Biochemist: A lone tryptophan sits among the helices forming this site on FliS, a flagellar protein from Eubacteriales. Our binder is an 86-residue minibinder.

The target is: MIEKEYLAGRVASANDAQLVAIVYEGLIDSLNESIDNIKKGDIQRLGESINKCREILAELIATLSGDSEIAMNYKSLYMYVNELITKAHISMDTEKLYEAVKVVTPLHEGWSELGEKLFKESIENGKASQAVSGMTYGNGYLNEQFTGSGNKWEKG

The starting binder is: MTPEEKREVLAEAAEIKLYAEGAAGVYLSAEDASDEFRGRVLDLLAEFMKKLEDAIDEGEDEEALEELYEDFIEEVEELAEEEAAQ

Folding the sequences together gives this model.
Amino acid sequence: MIEKEYLAGRVASANDAQLVAIVYEGLIDSLNESIDNIKKGDIQRLGESINKCREILAELIATLSGDSEIAMNYKSLYMYVNELITKAHISMDTEKLYEAVKVVTPLHEGWSELGEKLFKESIENGKASQAVSGMTYGNGYLNEQFTGSGNKWEKG
Amino acid sequence: MTPEEKREVLAEAAEIKLYAEGAAGVYLSAEDASDEFRGRVLDLLAEFMKKLEDAIDEGEDEEALEELYEDFIEEVEELAEEEAAQ
């Protein structure tokens, strides 16, 4: 499968870029929960929040189909974050989690800003359709998969 | 700029973001990379993302966005050369 087309097709919809930003926001929230749980010494809740981080990363990795250079490079980024999470869990030290947040933050900010611009452009160009919700569904089943448990990106 | 041209610029920006983020991932995952080097790579990525969004807001075309990406890659490669020389 063509990963460039796969990812680019998802971004061509403002809804898809906003969903990517939401996934990164969820990852950042779970990383911050893990930091807080380490600080509190709450081992059980730490295990739960770390599992949330891993599940989100697994879904992101699963959406990167194929062996193209861009898919492999992106997988490297996610695997690095996963390594940071694992080290933080083993060492009970927040330093690696702070670094993970630093990795994900520009991803979240960049996709959030792009998603807002794509949404705004679609609204301005579709003025005759402003009586509709103004939201694009993009690919409806992708939206449900993306916001649910699985993050599969397909050309919309 | 026409609506079609603006959509093309936004699509190019999305593609460029994917390439820049992937490139950063390769450097961040390097086995012997120092924490300082990794922090500087992330700073460059964040700065690049901001420059890209600013260029879009200013109405720049695809060529201008590609130039920002090339500058980012050159800066990261320079950082990587400095890291290797240590």

How should we read its mutants?

Structural biologist: Every structure and outcome here is computed, with nothing measured at the bench.

Biochemist: Explain briefly how E53M changes binding.

Structural biologist: It boosts predicted binding. On binder helix 2, glutamate pairs with target K117 but sits near the like-charged E113. Methionine lies against target G110, E113, L114 and K117, probably trading repulsion for nonpolar contact. This becomes the parent sequence.

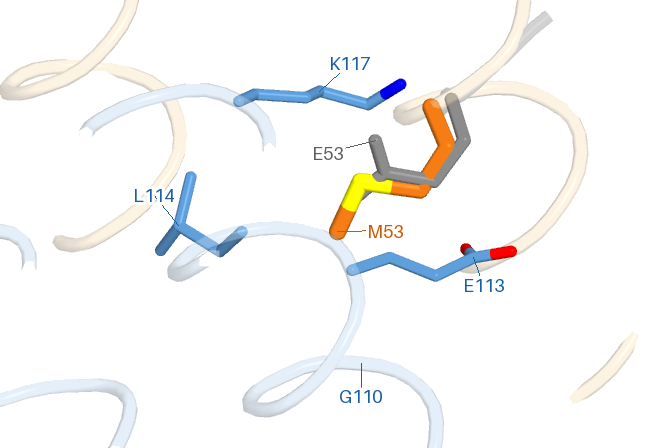
E53M beside target G110, E113, L114 and K117, with the old side chain gray, the new orange and target residues blue. In every panel, a dashed line is a polar contact in that particular model; the discussion ignores those that don't recur across predictions.

Biochemist: Identify the impact of E21G/E66W on binding strength.

Structural biologist: Predicted strength increases greatly. On helix 1, E21 hydrogen-bonds to target Y74 and touches L107; glycine only grazes them. The binder shifts, and its L18 gains a backbone hydrogen bond to Y74. Position 66, on helix 3, has no steady contact either way. Both mutations carry forward, though this pair alone cannot apportion credit.

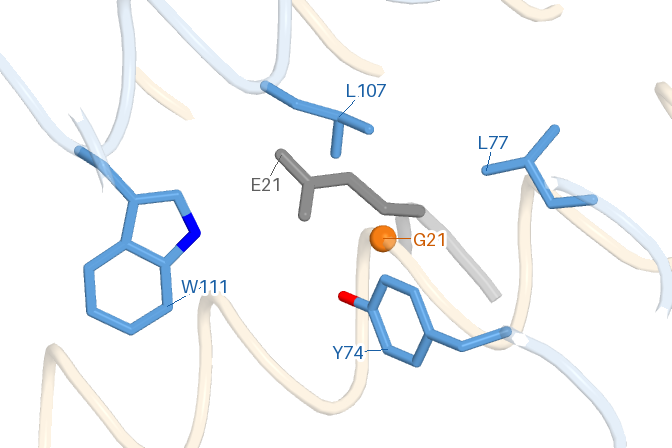
E21G among target Y74, L77, L107 and W111.

Biochemist: Is M53N likely to strengthen binding?

Structural biologist: No, it is predicted to weaken it sharply. Asparagine hydrogen-bonds to target E113 but gives up L114 and K117, suggesting that a short polar group cannot replace methionine's nonpolar reach.

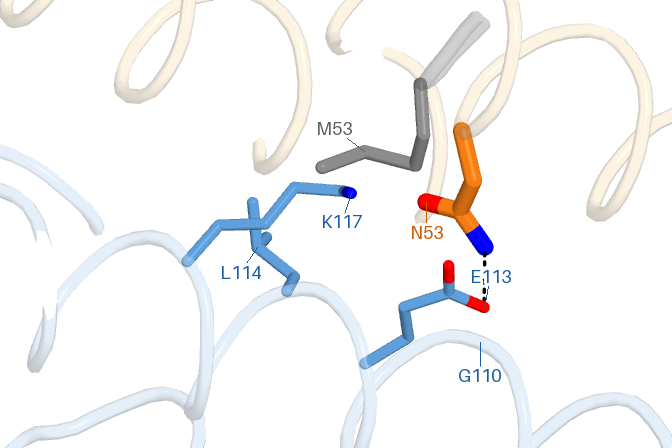
M53N beside target G110, E113, L114 and K117.

Biochemist: For S29A/M53E, which way does binding move?

Structural biologist: Steeply downward, in the model. Alanine on helix 1 keeps target S76 but loses Y80, while glutamate exchanges methionine's contacts for a like charge near target E113. The pose shifts, and either mutation could be responsible.

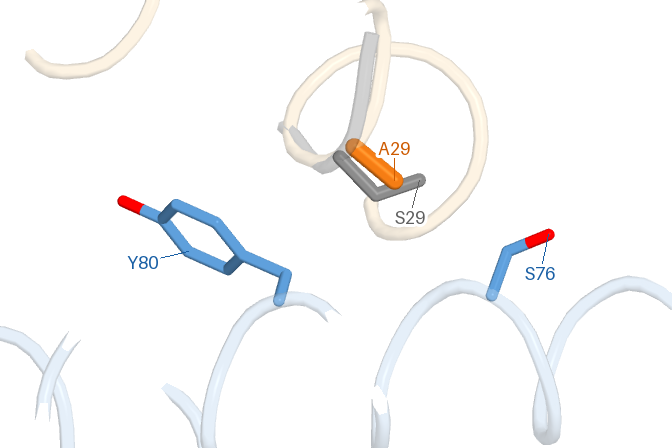
S29A near target S76 and Y80, with the old binder laid onto the new pose.

Biochemist: How does Y19R/A23R fare against the parent sequence?

Structural biologist: It is expected to fare far worse. Before and after, these helix 1 positions only brush target I70 and N73, respectively, so their own contacts explain little. Elsewhere, binder K17 loses its hydrogen bond to the backbone of target G110.

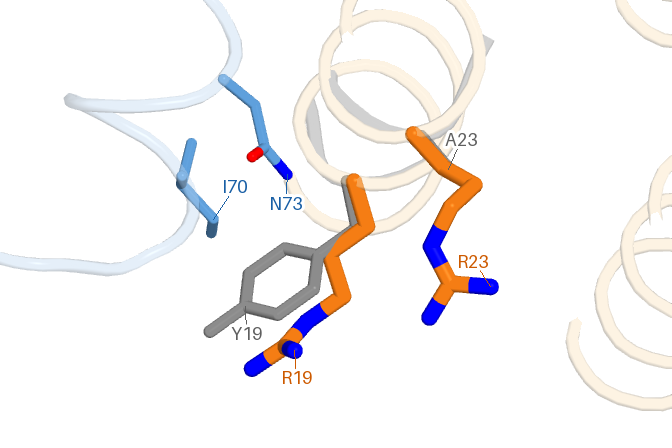
Y19R/A23R near target I70 and N73.

Biochemist: Rate G21E as positive, negative or null for affinity.

Structural biologist: Strongly negative, by prediction. Glutamate regains its hydrogen bond to target Y74, but the binder shifts, losing the bonds from its K17 to G110 and its L18 to Y74. Since W66 remains, this isolates glycine's value: it probably lets helix 1 sit closer.

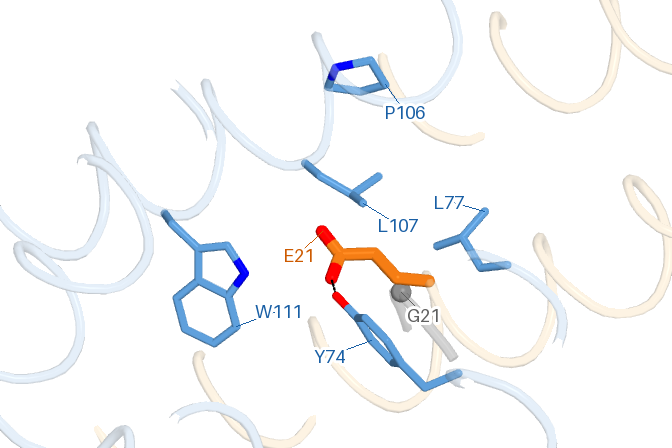
G21E among target Y74, L77, L107 and W111.

Biochemist: How does S29K change binding?

Structural biologist: It severely erodes modelled binding. Serine rests against target S76 and Y80, whereas lysine meets M79 and Y80. Binder G22 also loses its backbone hydrogen bond to target Y74, so the longer side chain may unsettle the helix.

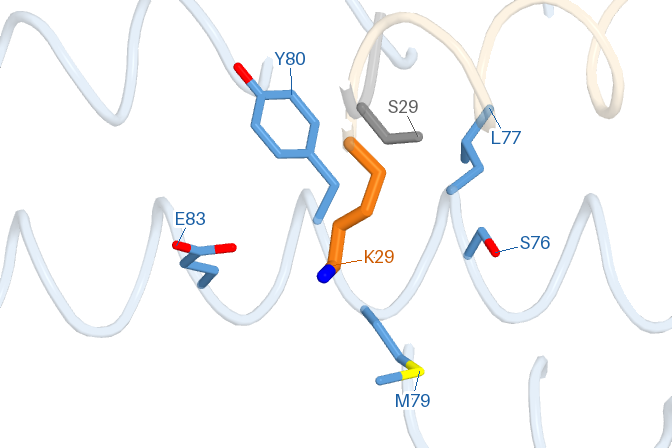
S29K beside target S76, M79 and Y80.

Biochemist: What is the impact of K6R/S29L?

Structural biologist: Computed binding strength decreases greatly. Arginine on helix 1 adds a salt bridge to the existing contact with target E121, and leucine adds target M79. Yet the pose moves, and binder K17, L18 and G22 lose hydrogen bonds, which may outweigh those gains.

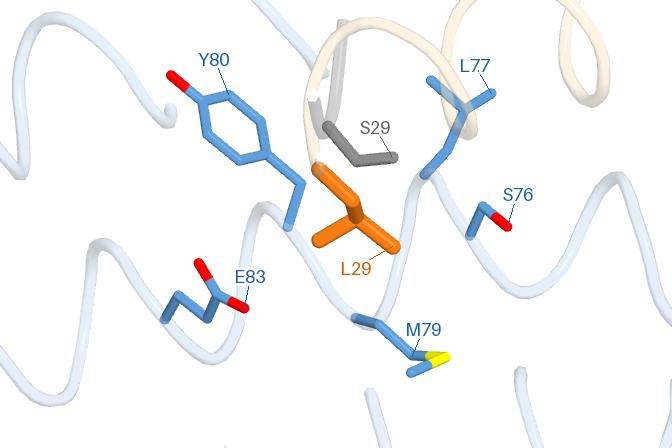
S29L beside target S76, M79 and Y80.

Biochemist: Is K50E likely to strengthen binding?

Structural biologist: No, the prediction is much weaker binding. Lysine on helix 2 skims target E113; glutamate holds no steady contact, and the binder shifts. Added negative charge near E113 is a plausible cause.

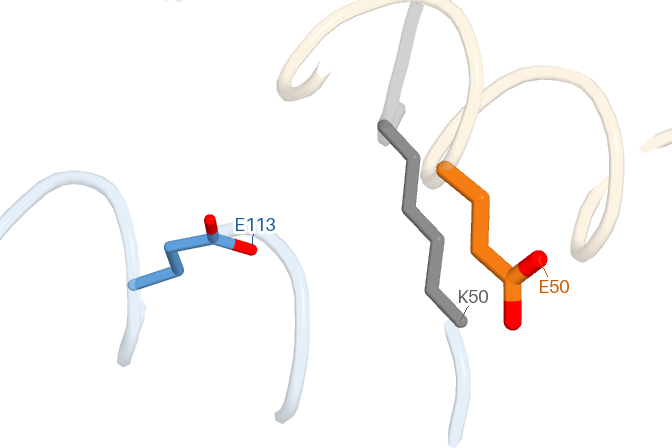
K50E near target E113.

Biochemist: Indicate the direction of any change for G22F.

Structural biologist: Downward: predicted binding deteriorates drastically. Glycine's backbone hydrogen-bonds to target Y74, and a ring probably cannot fit there. The mutant cannot be placed reliably on the target, so its contacts are unknown.

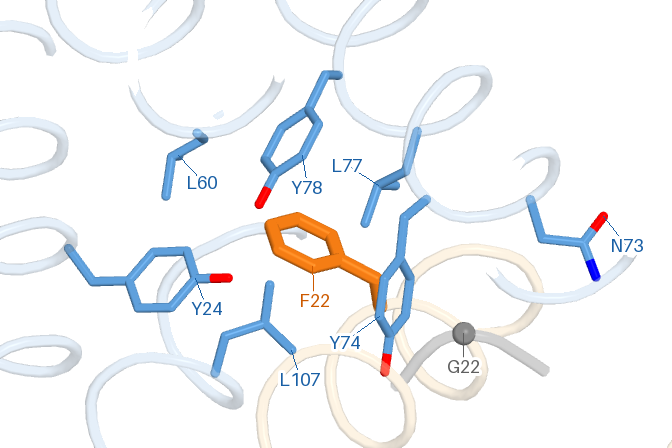
G22F with target N73, Y74, L77 and Y78.

Biochemist: How does Y19D compare with the parent sequence?

Structural biologist: It fares far worse in the model. Aspartate touches target I70 more than tyrosine does, but binder G22 loses its bond to Y74 and binder L42 leaves target P106. The local contact doesn't explain the drop.

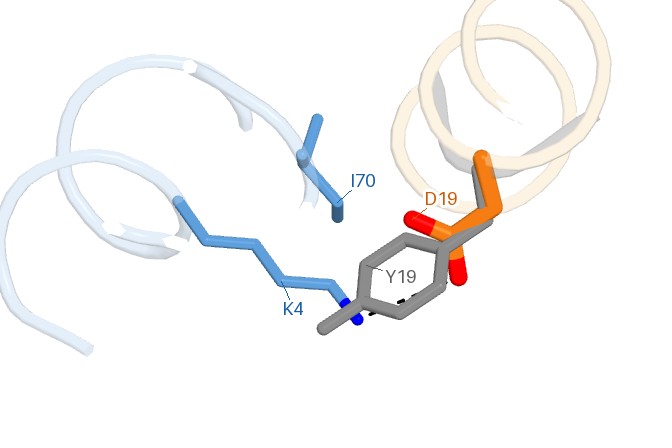
Y19D near target K4 and I70.

Biochemist: Rate P3E for affinity.

Structural biologist: Predicted to be strongly negative. Proline, at the start of helix 1, rests on target N125, while glutamate finds no lasting partner. The pose shifts and binder K6 leaves target E121, so proline may help position this end.

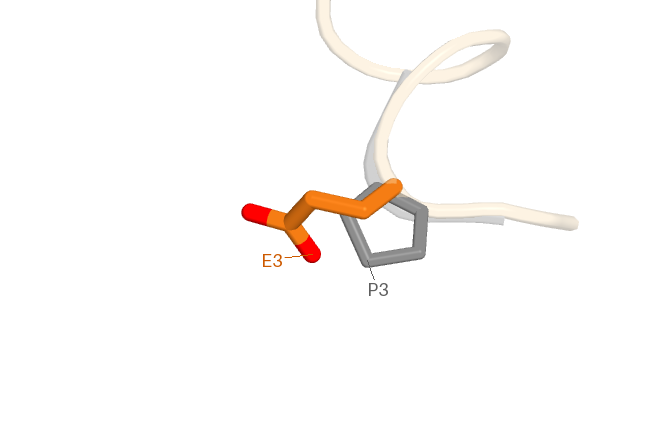
P3E, with the old binder laid onto the new pose and no target residue close enough to draw.

Biochemist: Explain how L18F/M53V changes binding.

Structural biologist: It erodes predicted binding heavily. Phenylalanine keeps leucine's interactions with target Y74 and adds L7 and I70. Valine keeps target E113 and K117 but misses L114. That shorter reach is a suspect, though the mutations aren't separated here.

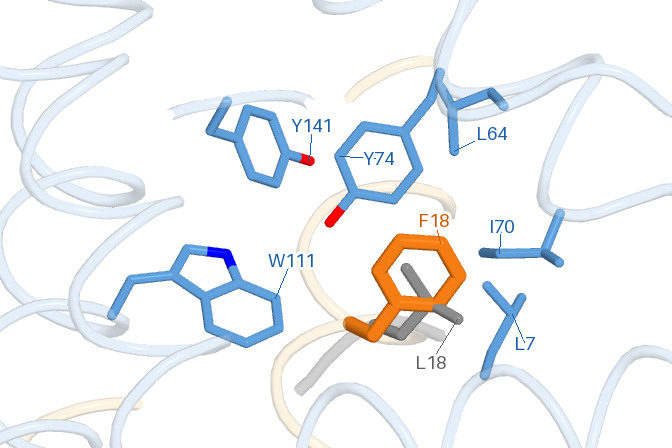
L18F among target L7, I70, Y74 and W111.

Biochemist: Identify the impact of P3E/D35P.

Structural biologist: Expected binding strength falls steeply. This time glutamate touches and hydrogen-bonds to target N125, while position 35 on helix 2 has no steady contact before or after. Binder S29 loses target S76, but the contacts offer no clear explanation.

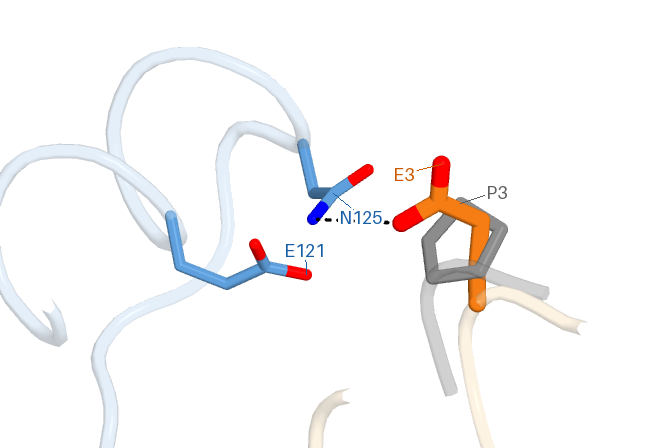
P3E near target E121 and N125.

Biochemist: Is K17M likely to strengthen binding?

Structural biologist: Yes, according to the prediction. On helix 1, methionine forgoes lysine's hydrogen bond to the backbone of target G110 but still lies against G110, W111 and L114. This largely nonpolar patch, around the site's tryptophan, probably prefers an uncharged partner. K17M joins the parent sequence.

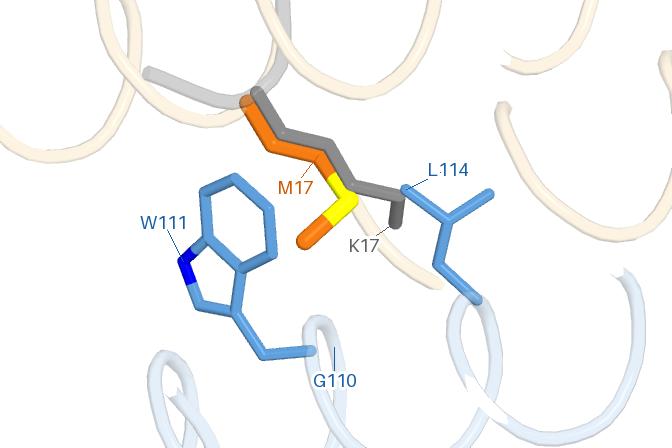
K17M beside target G110, W111 and L114.

Biochemist: For A13G/L18F, which way does binding move?

Structural biologist: There is no clear predicted change, so the parent sequence stays. Position 13 grazes target L114 either way. Phenylalanine retains target I70, Y74, W111 and the backbone bond, losing Y137. Its apparent tolerance hints that valine is the problem in L18F/M53V.

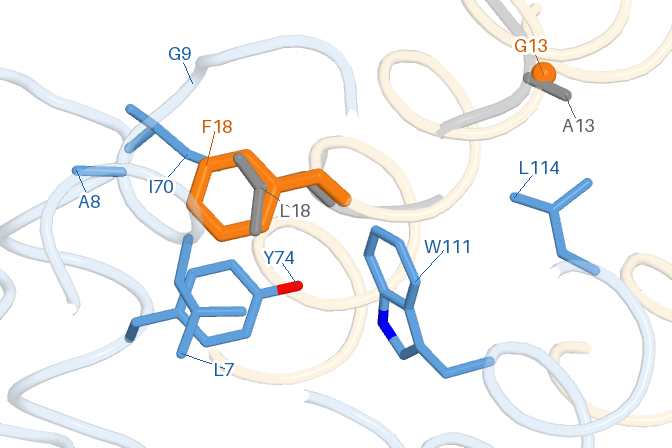
A13G/L18F near target I70, Y74, W111 and L114.

Biochemist: Which sequence ranks highest overall?

Structural biologist: The one carrying K17M/E21G/E53M/E66W, predicted to bind far better than the start, with a confidently modelled interface.

Its sequence is: MTPEEKREVLAEAAEIMLYAGGAAGVYLSAEDASDEFRGRVLDLLAEFMKKLMDAIDEGEDEEALWELYEDFIEEVEELAEEEAAQ

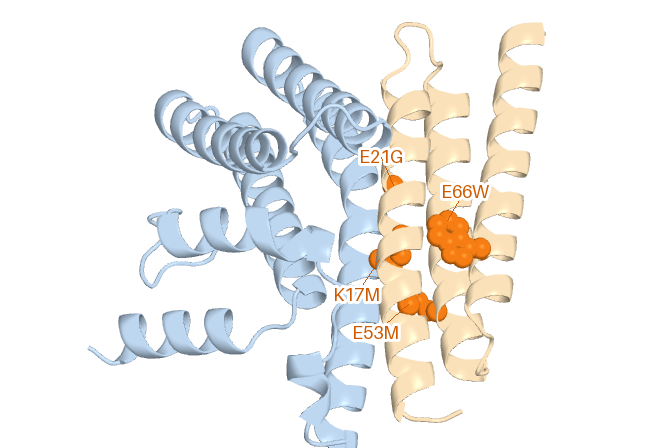
The whole final complex, with the target pale blue, the binder pale orange and side chains differing from the start as orange spheres.

Biochemist: What does this target want from a binder?

Structural biologist: The predictions favor long nonpolar side chains at binder positions 17 and 53, together covering target G110, W111 and L114. They favor glycine at 21 and 22, where helix 1 passes target Y74, and a sizeable hydrophobic residue at 18. Binder P3, Y19, S29 and K50 are worth keeping, while any benefit of W66 remains unestablished. They disfavor acidic residues at 50 or 53 near target E113, a short polar residue at 53, and added bulk at 21, 22 or 29, even when it brings a new contact.